The binder covers a patch of GDP-mannose pyrophosphatase from Bacteroidota that is made mostly of loops. One stretch presents an arginine, a glycine and a tryptophan, another sets a proline and a threonine between acidic residues, and further charged side chains line a nearby helix and loop.

Target sequence: MEEWKKIGEQYTFRGWRNMIRRTFEMPDGRHADFDVIGNNTYVTIAAFTADQAAVLVRQFRPGPECILTSFPQGYVDPTESPEEAARRELLEETGYEAGDIRLLKEIRSAYSTERHLCMLATNCQQVAQQQLDEDEFIEVFTLPRASFRSLLNTPADTNFANIDAGYLALDFLGWL

The starting design is a helical minibinder of 63 residues: RREARRNDILEYLYKIVKRKVLNGTFTPETMAKLVDYAREQFDYPEDVQIAIDLIEETVAKFQ

Its first helix meets the target's Arg14 to Trp16, the loop from Asp77 to Glu80, and Arg88 and Asp133, while its second helix lies against the target's Pro78 and Thr79. Each round mutates the best binder so far, called the incumbent. All structures and outcomes here come from computer prediction, and none from experiment.

## Round 1: positions 1 and 8

With serine in place of Arg1 and isoleucine in place of Asp8, predicted affinity is higher. Position 1 makes no lasting contact in either form. On the first helix, Asp8 only grazes the target's Trp16, whereas isoleucine settles against it. A branched hydrocarbon suits an indole ring better than a carboxylate does, which may explain the gain, although neither mutation is tested alone. Both are carried forward.

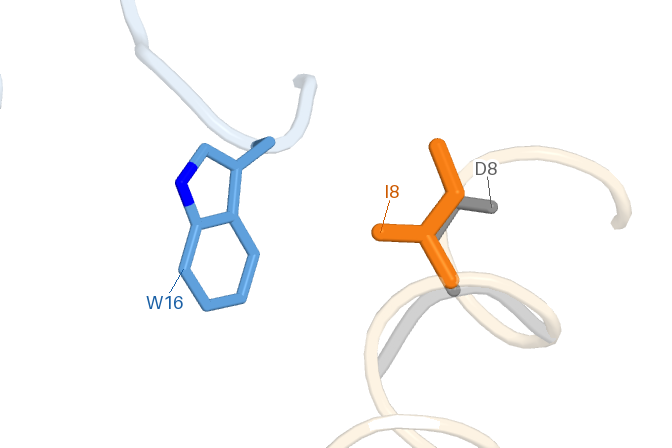
Isoleucine (orange) in place of the binder's Asp8 (gray), with the target's Trp16 in blue. Dashes in these pictures mark polar contacts in a single prediction; the discussion ignores those that don't recur across predictions.

## Round 2: position 20

Tyrosine in place of Lys20 leaves predicted affinity about the same. Both side chains hydrogen-bond to the target's Thr79, and the ring also rests against it. Elsewhere, binder Tyr12 gains a hydrogen bond to target Asp77, while binder Arg19 loses its salt bridge to target Glu80. These changes may cancel, and lysine stays.

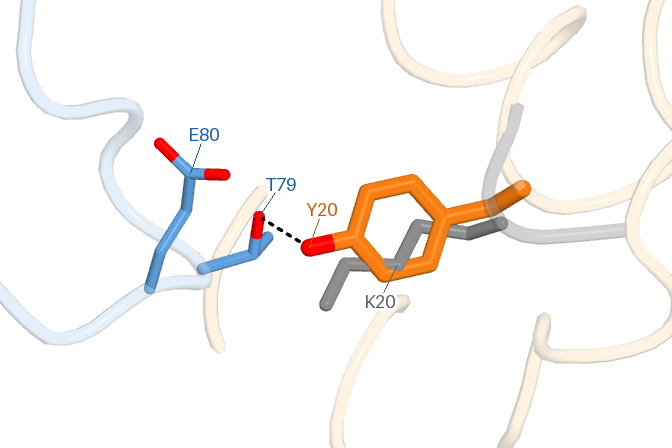
Tyrosine in place of Lys20, with the target's Thr79 and Glu80.

## Round 3: position 19

Predicted affinity is lower with tyrosine in place of Arg19. The arginine forms salt bridges with the target's Asp77 and Glu80 while lying against the like-charged target Arg88. Tyrosine keeps the Arg88 contact and removes that repulsion, but the lost salt bridges appear to matter more. The incumbent stands.

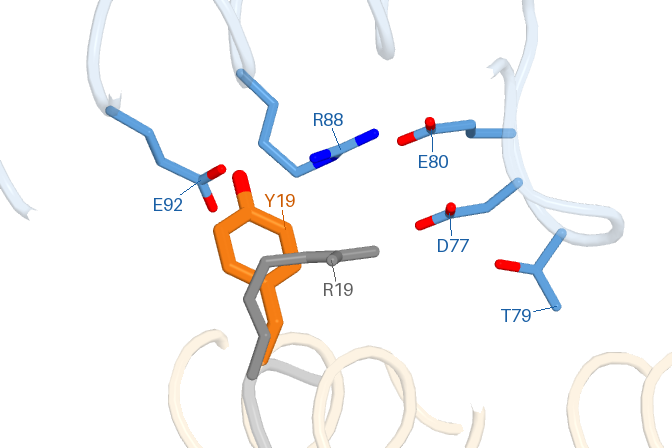
Tyrosine in place of Arg19, among the target's Asp77, Thr79, Glu80, Arg88 and Glu92.

## Round 4: position 5

Tyrosine in place of Arg5 gives higher predicted affinity. Arg5 lies against the target's Arg14 and Gly15 and hydrogen-bonds to the glycine backbone, but it brings positive charges together. Tyrosine covers the same residues and hydrogen-bonds to Arg14 instead, so relief of repulsion is a likely reason.

Binder Ile8 now reaches target Gly15 too. The gain comes despite the loss of salt bridges from binder Lys15 to target Asp133 and from binder Asp43 to target Arg14. Tyr5 joins the incumbent.

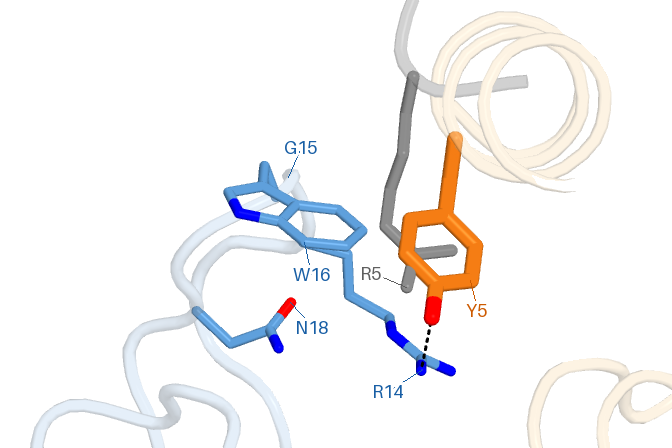
Tyrosine in place of Arg5, with the target's Arg14, Gly15, Trp16 and Asn18.

## Round 5: position 44

Aspartate in place of Tyr44 makes little difference to predicted affinity. Neither residue at this loop position holds a contact with the target. The salt bridge between binder Lys15 and target Asp133 reappears without evident benefit, and the mutation is set aside.

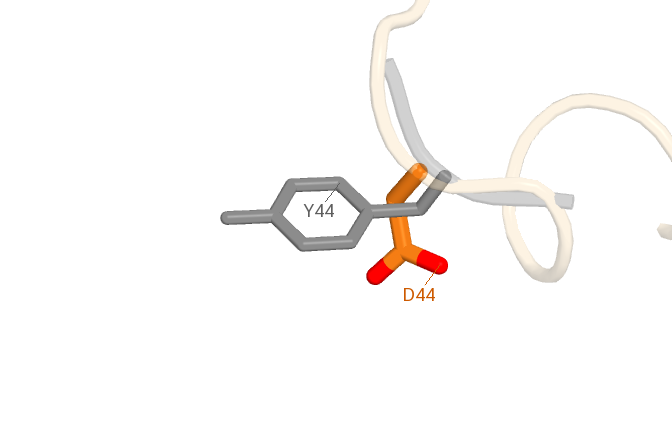
Aspartate in place of Tyr44, with no target residue near enough to draw.

## Round 6: position 19

With glutamine in place of Arg19, predicted affinity is lower. Glutamine still leans on the target's Arg88 and finds a hydrogen bond to its Glu92. A neutral amide, however, cannot form the salt bridges to target Asp77 and Glu80, and the new bond seems insufficient compensation. Arginine is retained.

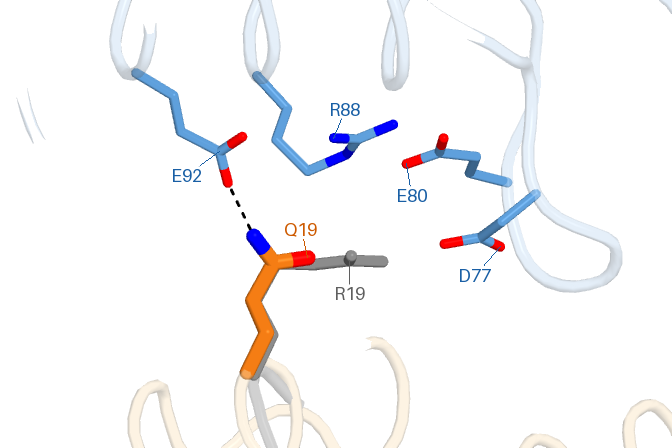
Glutamine in place of Arg19, with the target's Asp77, Glu80, Arg88 and Glu92.

## Round 7: position 33

Glutamate in place of Lys33 lowers predicted affinity. Either side chain reaches from the second helix to the target's Thr79. Binder Lys20 loses its hydrogen bond to that threonine, while binder Tyr12 gains one to target Asp77. The direct contact does not explain the drop, though a negative charge may be unwelcome near an already acidic loop. Lys33 stays.

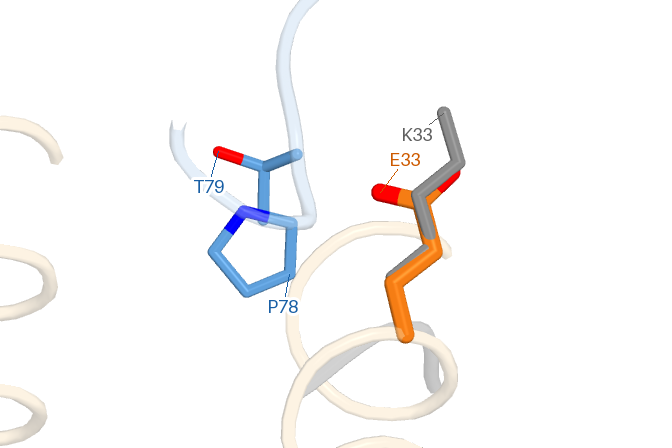
Glutamate in place of Lys33, beside the target's Pro78 and Thr79.

## Round 8: position 19

Putting glycine in place of Arg19 results in lower predicted affinity. Without a side chain, the position gives up the target's Asp77, Glu80 and Arg88, and binder Leu34 also parts from target Pro78. Glycine tends to destabilize helices, but the loss of the salt bridges, shared with tyrosine and glutamine, is the simpler explanation. The incumbent is unchanged.

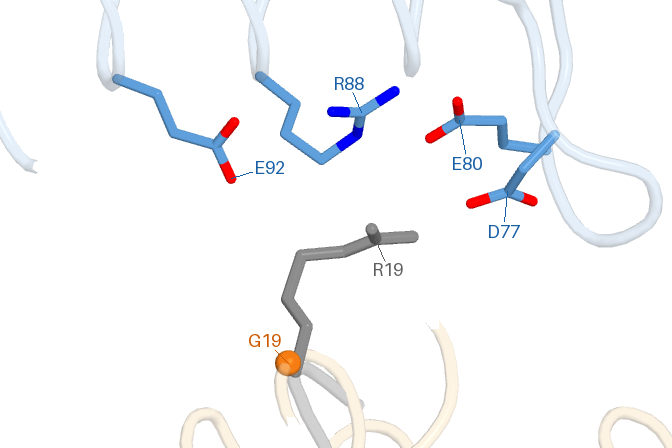
Glycine in place of Arg19, with the target's Asp77, Glu80, Arg88 and Glu92.

## Round 9: positions 20 and 37

Asparagine in place of Lys20, together with valine in place of Tyr37, makes predicted affinity far lower. Lys20 lies along the target's Thr79 and hydrogen-bonds to it, while the shorter asparagine hardly reaches it. Valine preserves the tyrosine's contact with target Pro78.

The binder's Tyr12, Arg19 and Leu34 also lose their respective contacts with the target's Asp77, Glu80 and Pro78. Smaller side chains may loosen the fit around this whole loop, but the blame cannot be divided. Neither mutation is kept.

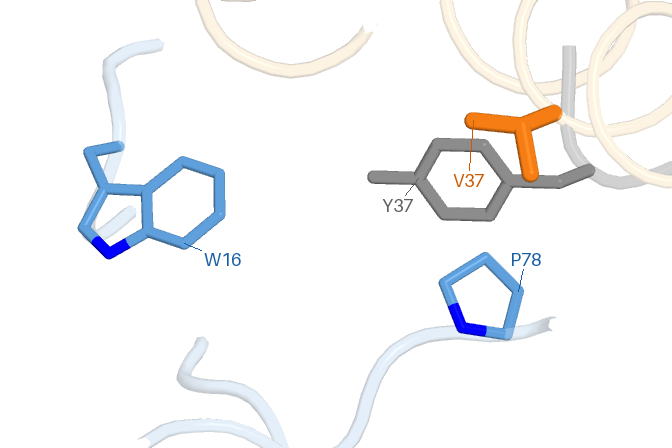
Valine in place of Tyr37, with the target's Trp16 and Pro78.

## Round 10: positions 33 and 34

Predicted affinity is much lower with serine in place of Lys33 and phenylalanine in place of Leu34. Serine only brushes the target's Thr79, where lysine rests against it, and phenylalanine meets target Pro78 and Thr79 as leucine does. Binder Arg19 loses its salt bridge to target Glu80, although the binder's Tyr12 and Ile16 gain contacts with the same loop. Lost support at position 33 or awkward bulk at 34 could be responsible, and both mutations are dropped.

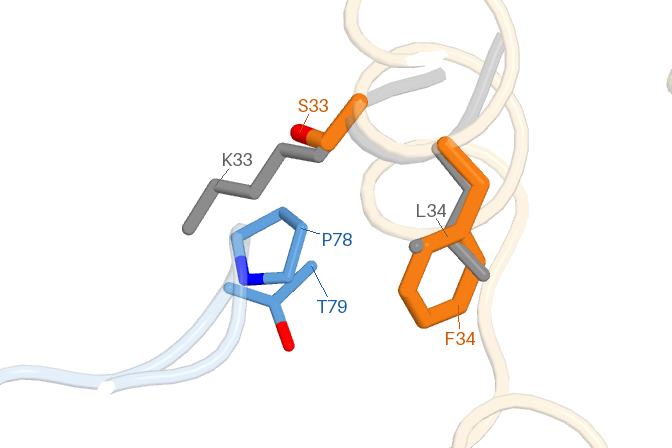
Serine in place of Lys33 and phenylalanine in place of Leu34, with the target's Pro78 and Thr79.

## Round 11: positions 15 and 37

Combining asparagine in place of Lys15 with phenylalanine in place of Tyr37 gives lower predicted affinity. The incumbent's Lys15 forms a salt bridge with the target's Asp135, whereas asparagine makes no lasting contact. Phenylalanine lacks only the tyrosine hydroxyl and still sits against target Pro78. The missing charge pair is the more visible cause, though it is not isolated here. The incumbent holds.

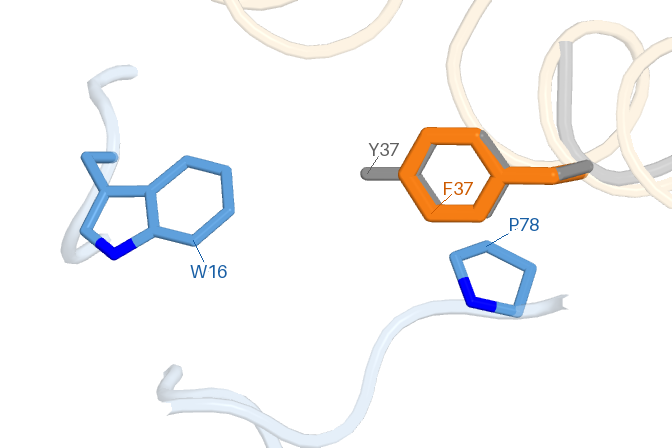
Phenylalanine in place of Tyr37, with the target's Trp16 and Pro78.

## Round 12: position 16

Asparagine in place of Ile16 sends predicted affinity far lower. Isoleucine fits against the target's Asp77, and asparagine hydrogen-bonds to it instead. New salt bridges link binder Arg19 to target Glu92 and binder Lys20 to Asp77, but binder Tyr12 leaves Asp77 and Arg19 loses target Glu80. The nonpolar bulk of isoleucine probably seats the loop in a way that added polar contacts cannot replace. Ile16 remains.

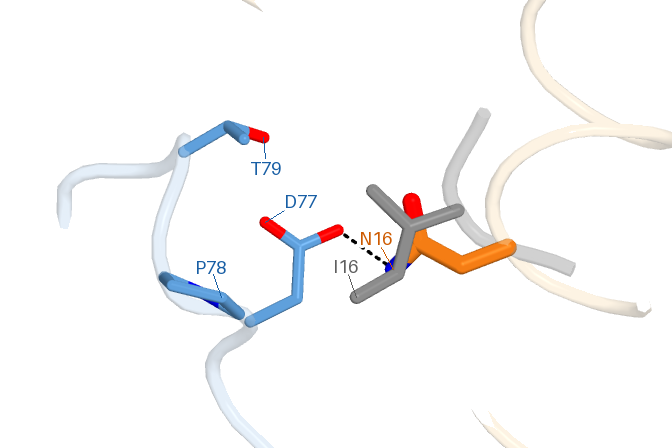
Asparagine in place of Ile16, with the target's Asp77, Pro78 and Thr79.

## Round 13: position 20

With histidine in place of Lys20, predicted affinity is higher. Like lysine, histidine both touches the target's Thr79 and hydrogen-bonds to it. Binder Tyr12 gains a hydrogen bond to target Asp77, and binder Leu34 loses contact with target Pro78. That Tyr12 bond also appears in rounds that bring no gain, so the contacts do not clearly explain this one. His20 is carried forward.

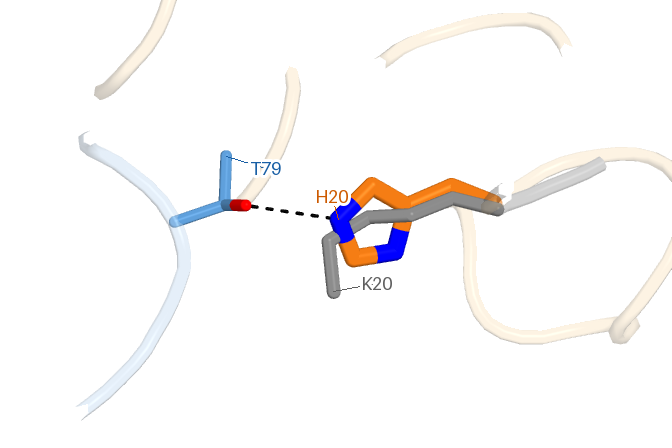
Histidine in place of Lys20, beside the target's Thr79.

## Round 14: positions 30 and 57

Valine in place of Thr30 and alanine in place of Glu57 leave predicted affinity essentially level. Valine, similar in shape to threonine, makes a lighter contact with the target's Thr79. Position 57, on the third helix, has no lasting target contact either way. Both mutations seem tolerated, but neither is adopted.

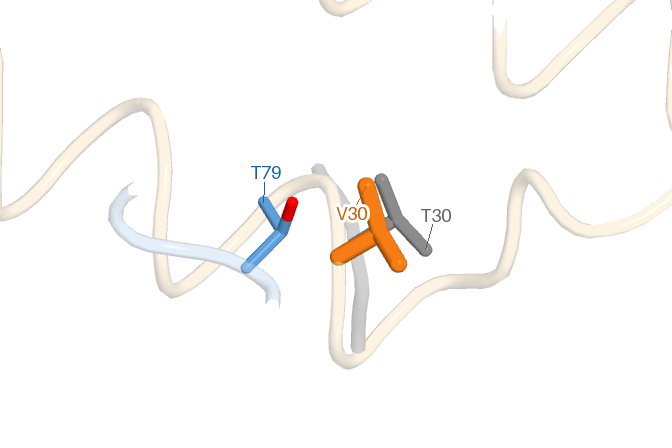
Valine in place of Thr30, beside the target's Thr79.

## Round 15: positions 15 and 34

With tyrosine in place of Lys15 and histidine in place of Leu34, predicted affinity is far lower. In the incumbent, Lys15 pairs with the target's Asp133 and Asp135, and Leu34 rests on target Thr79. The mutant cannot be placed reliably on the target, so its contacts are unknown. Removing the charge or making position 34 polar could each contribute, and the pair is discarded.

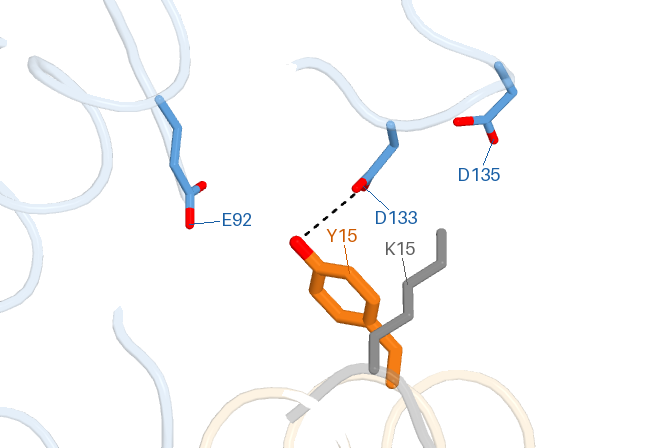
Tyrosine in place of Lys15, with the target's Glu92, Asp133 and Asp135.

## Round 16: positions 20 and 30

Predicted affinity is about unchanged with arginine in place of His20 and valine in place of Thr30. Arginine gives up histidine's close fit against the target's Thr79 but keeps a hydrogen bond to it and adds one to its backbone. Valine maintains the contact from position 30 to Thr79, while binder Tyr12 loses its hydrogen bond to target Asp77. The trade appears even, so the incumbent stays.

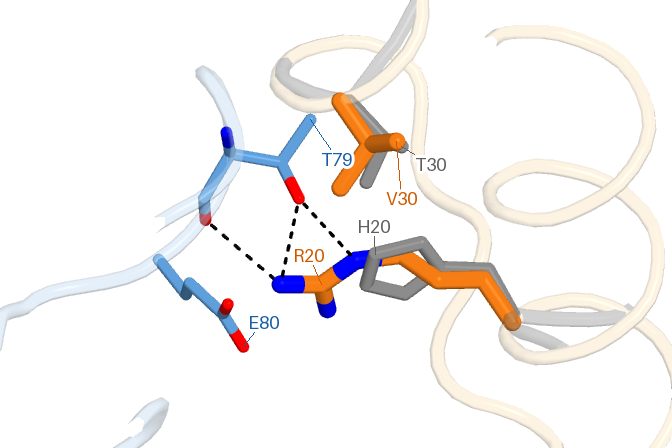
Arginine in place of His20 and valine in place of Thr30, with the target's Thr79 and Glu80.

## Round 17: position 12

Alanine in place of Tyr12 yields lower predicted affinity. The tyrosine spans the target's Trp16, Asp77 and Pro78 and hydrogen-bonds to the aspartate, linking separate stretches of the site. Alanine's methyl group keeps none of these contacts, which probably accounts for the loss. Tyr12 is kept.

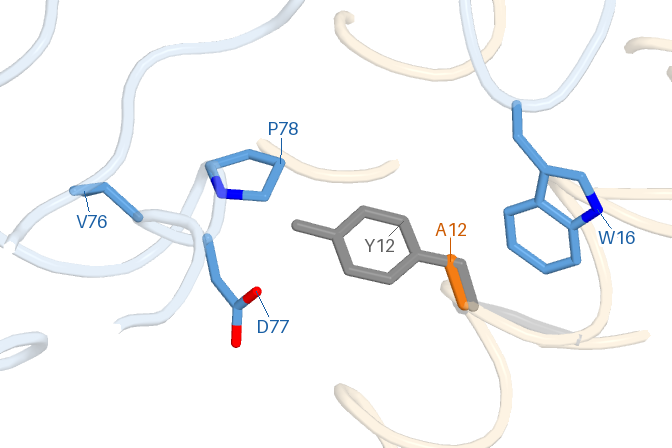
Alanine in place of Tyr12, with the target's Trp16, Val76, Asp77 and Pro78.

## The final design and what the target favors

The best design is the incumbent from round 13, with predicted affinity far higher than the start's and a confidently modelled interface. It has serine in place of Arg1, tyrosine in place of Arg5, isoleucine in place of Asp8 and histidine in place of Lys20.

Final sequence: SREAYRNIILEYLYKIVKRHVLNGTFTPETMAKLVDYAREQFDYPEDVQIAIDLIEETVAKFQ

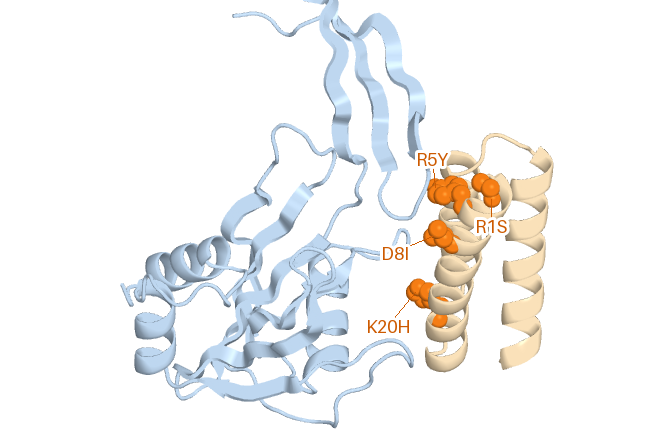
The final complex, with the target pale blue, the binder pale orange and the side chains that differ from the start as orange spheres.

The predictions favor an interface carried mainly by the binder's first helix. Near the target's Arg14 to Trp16, they prefer a neutral, hydrogen-bonding aromatic at position 5 and probably a hydrophobic side chain at 8. Against the target's Asp77 to Glu80 loop, they favor tyrosine at 12, nonpolar isoleucine at 16 and arginine at 19. Position 20 does well with a side chain that hydrogen-bonds to target Thr79, particularly histidine, with arginine comparable in a paired mutation.

On the second helix, lysine is preferred to glutamate at 33. Paired mutations suggest, less firmly, keeping lysine at 15 for the target's Asp133 and Asp135, leucine at 34 and tyrosine at 37. Binder positions 30, 44 and 57 tolerate the changes tried. The predictions argue against a positive charge at position 5 beside target Arg14, a neutral residue at 19, and small or polar replacements for the side chains that cradle the target's acidic loop, even when they offer new hydrogen bonds.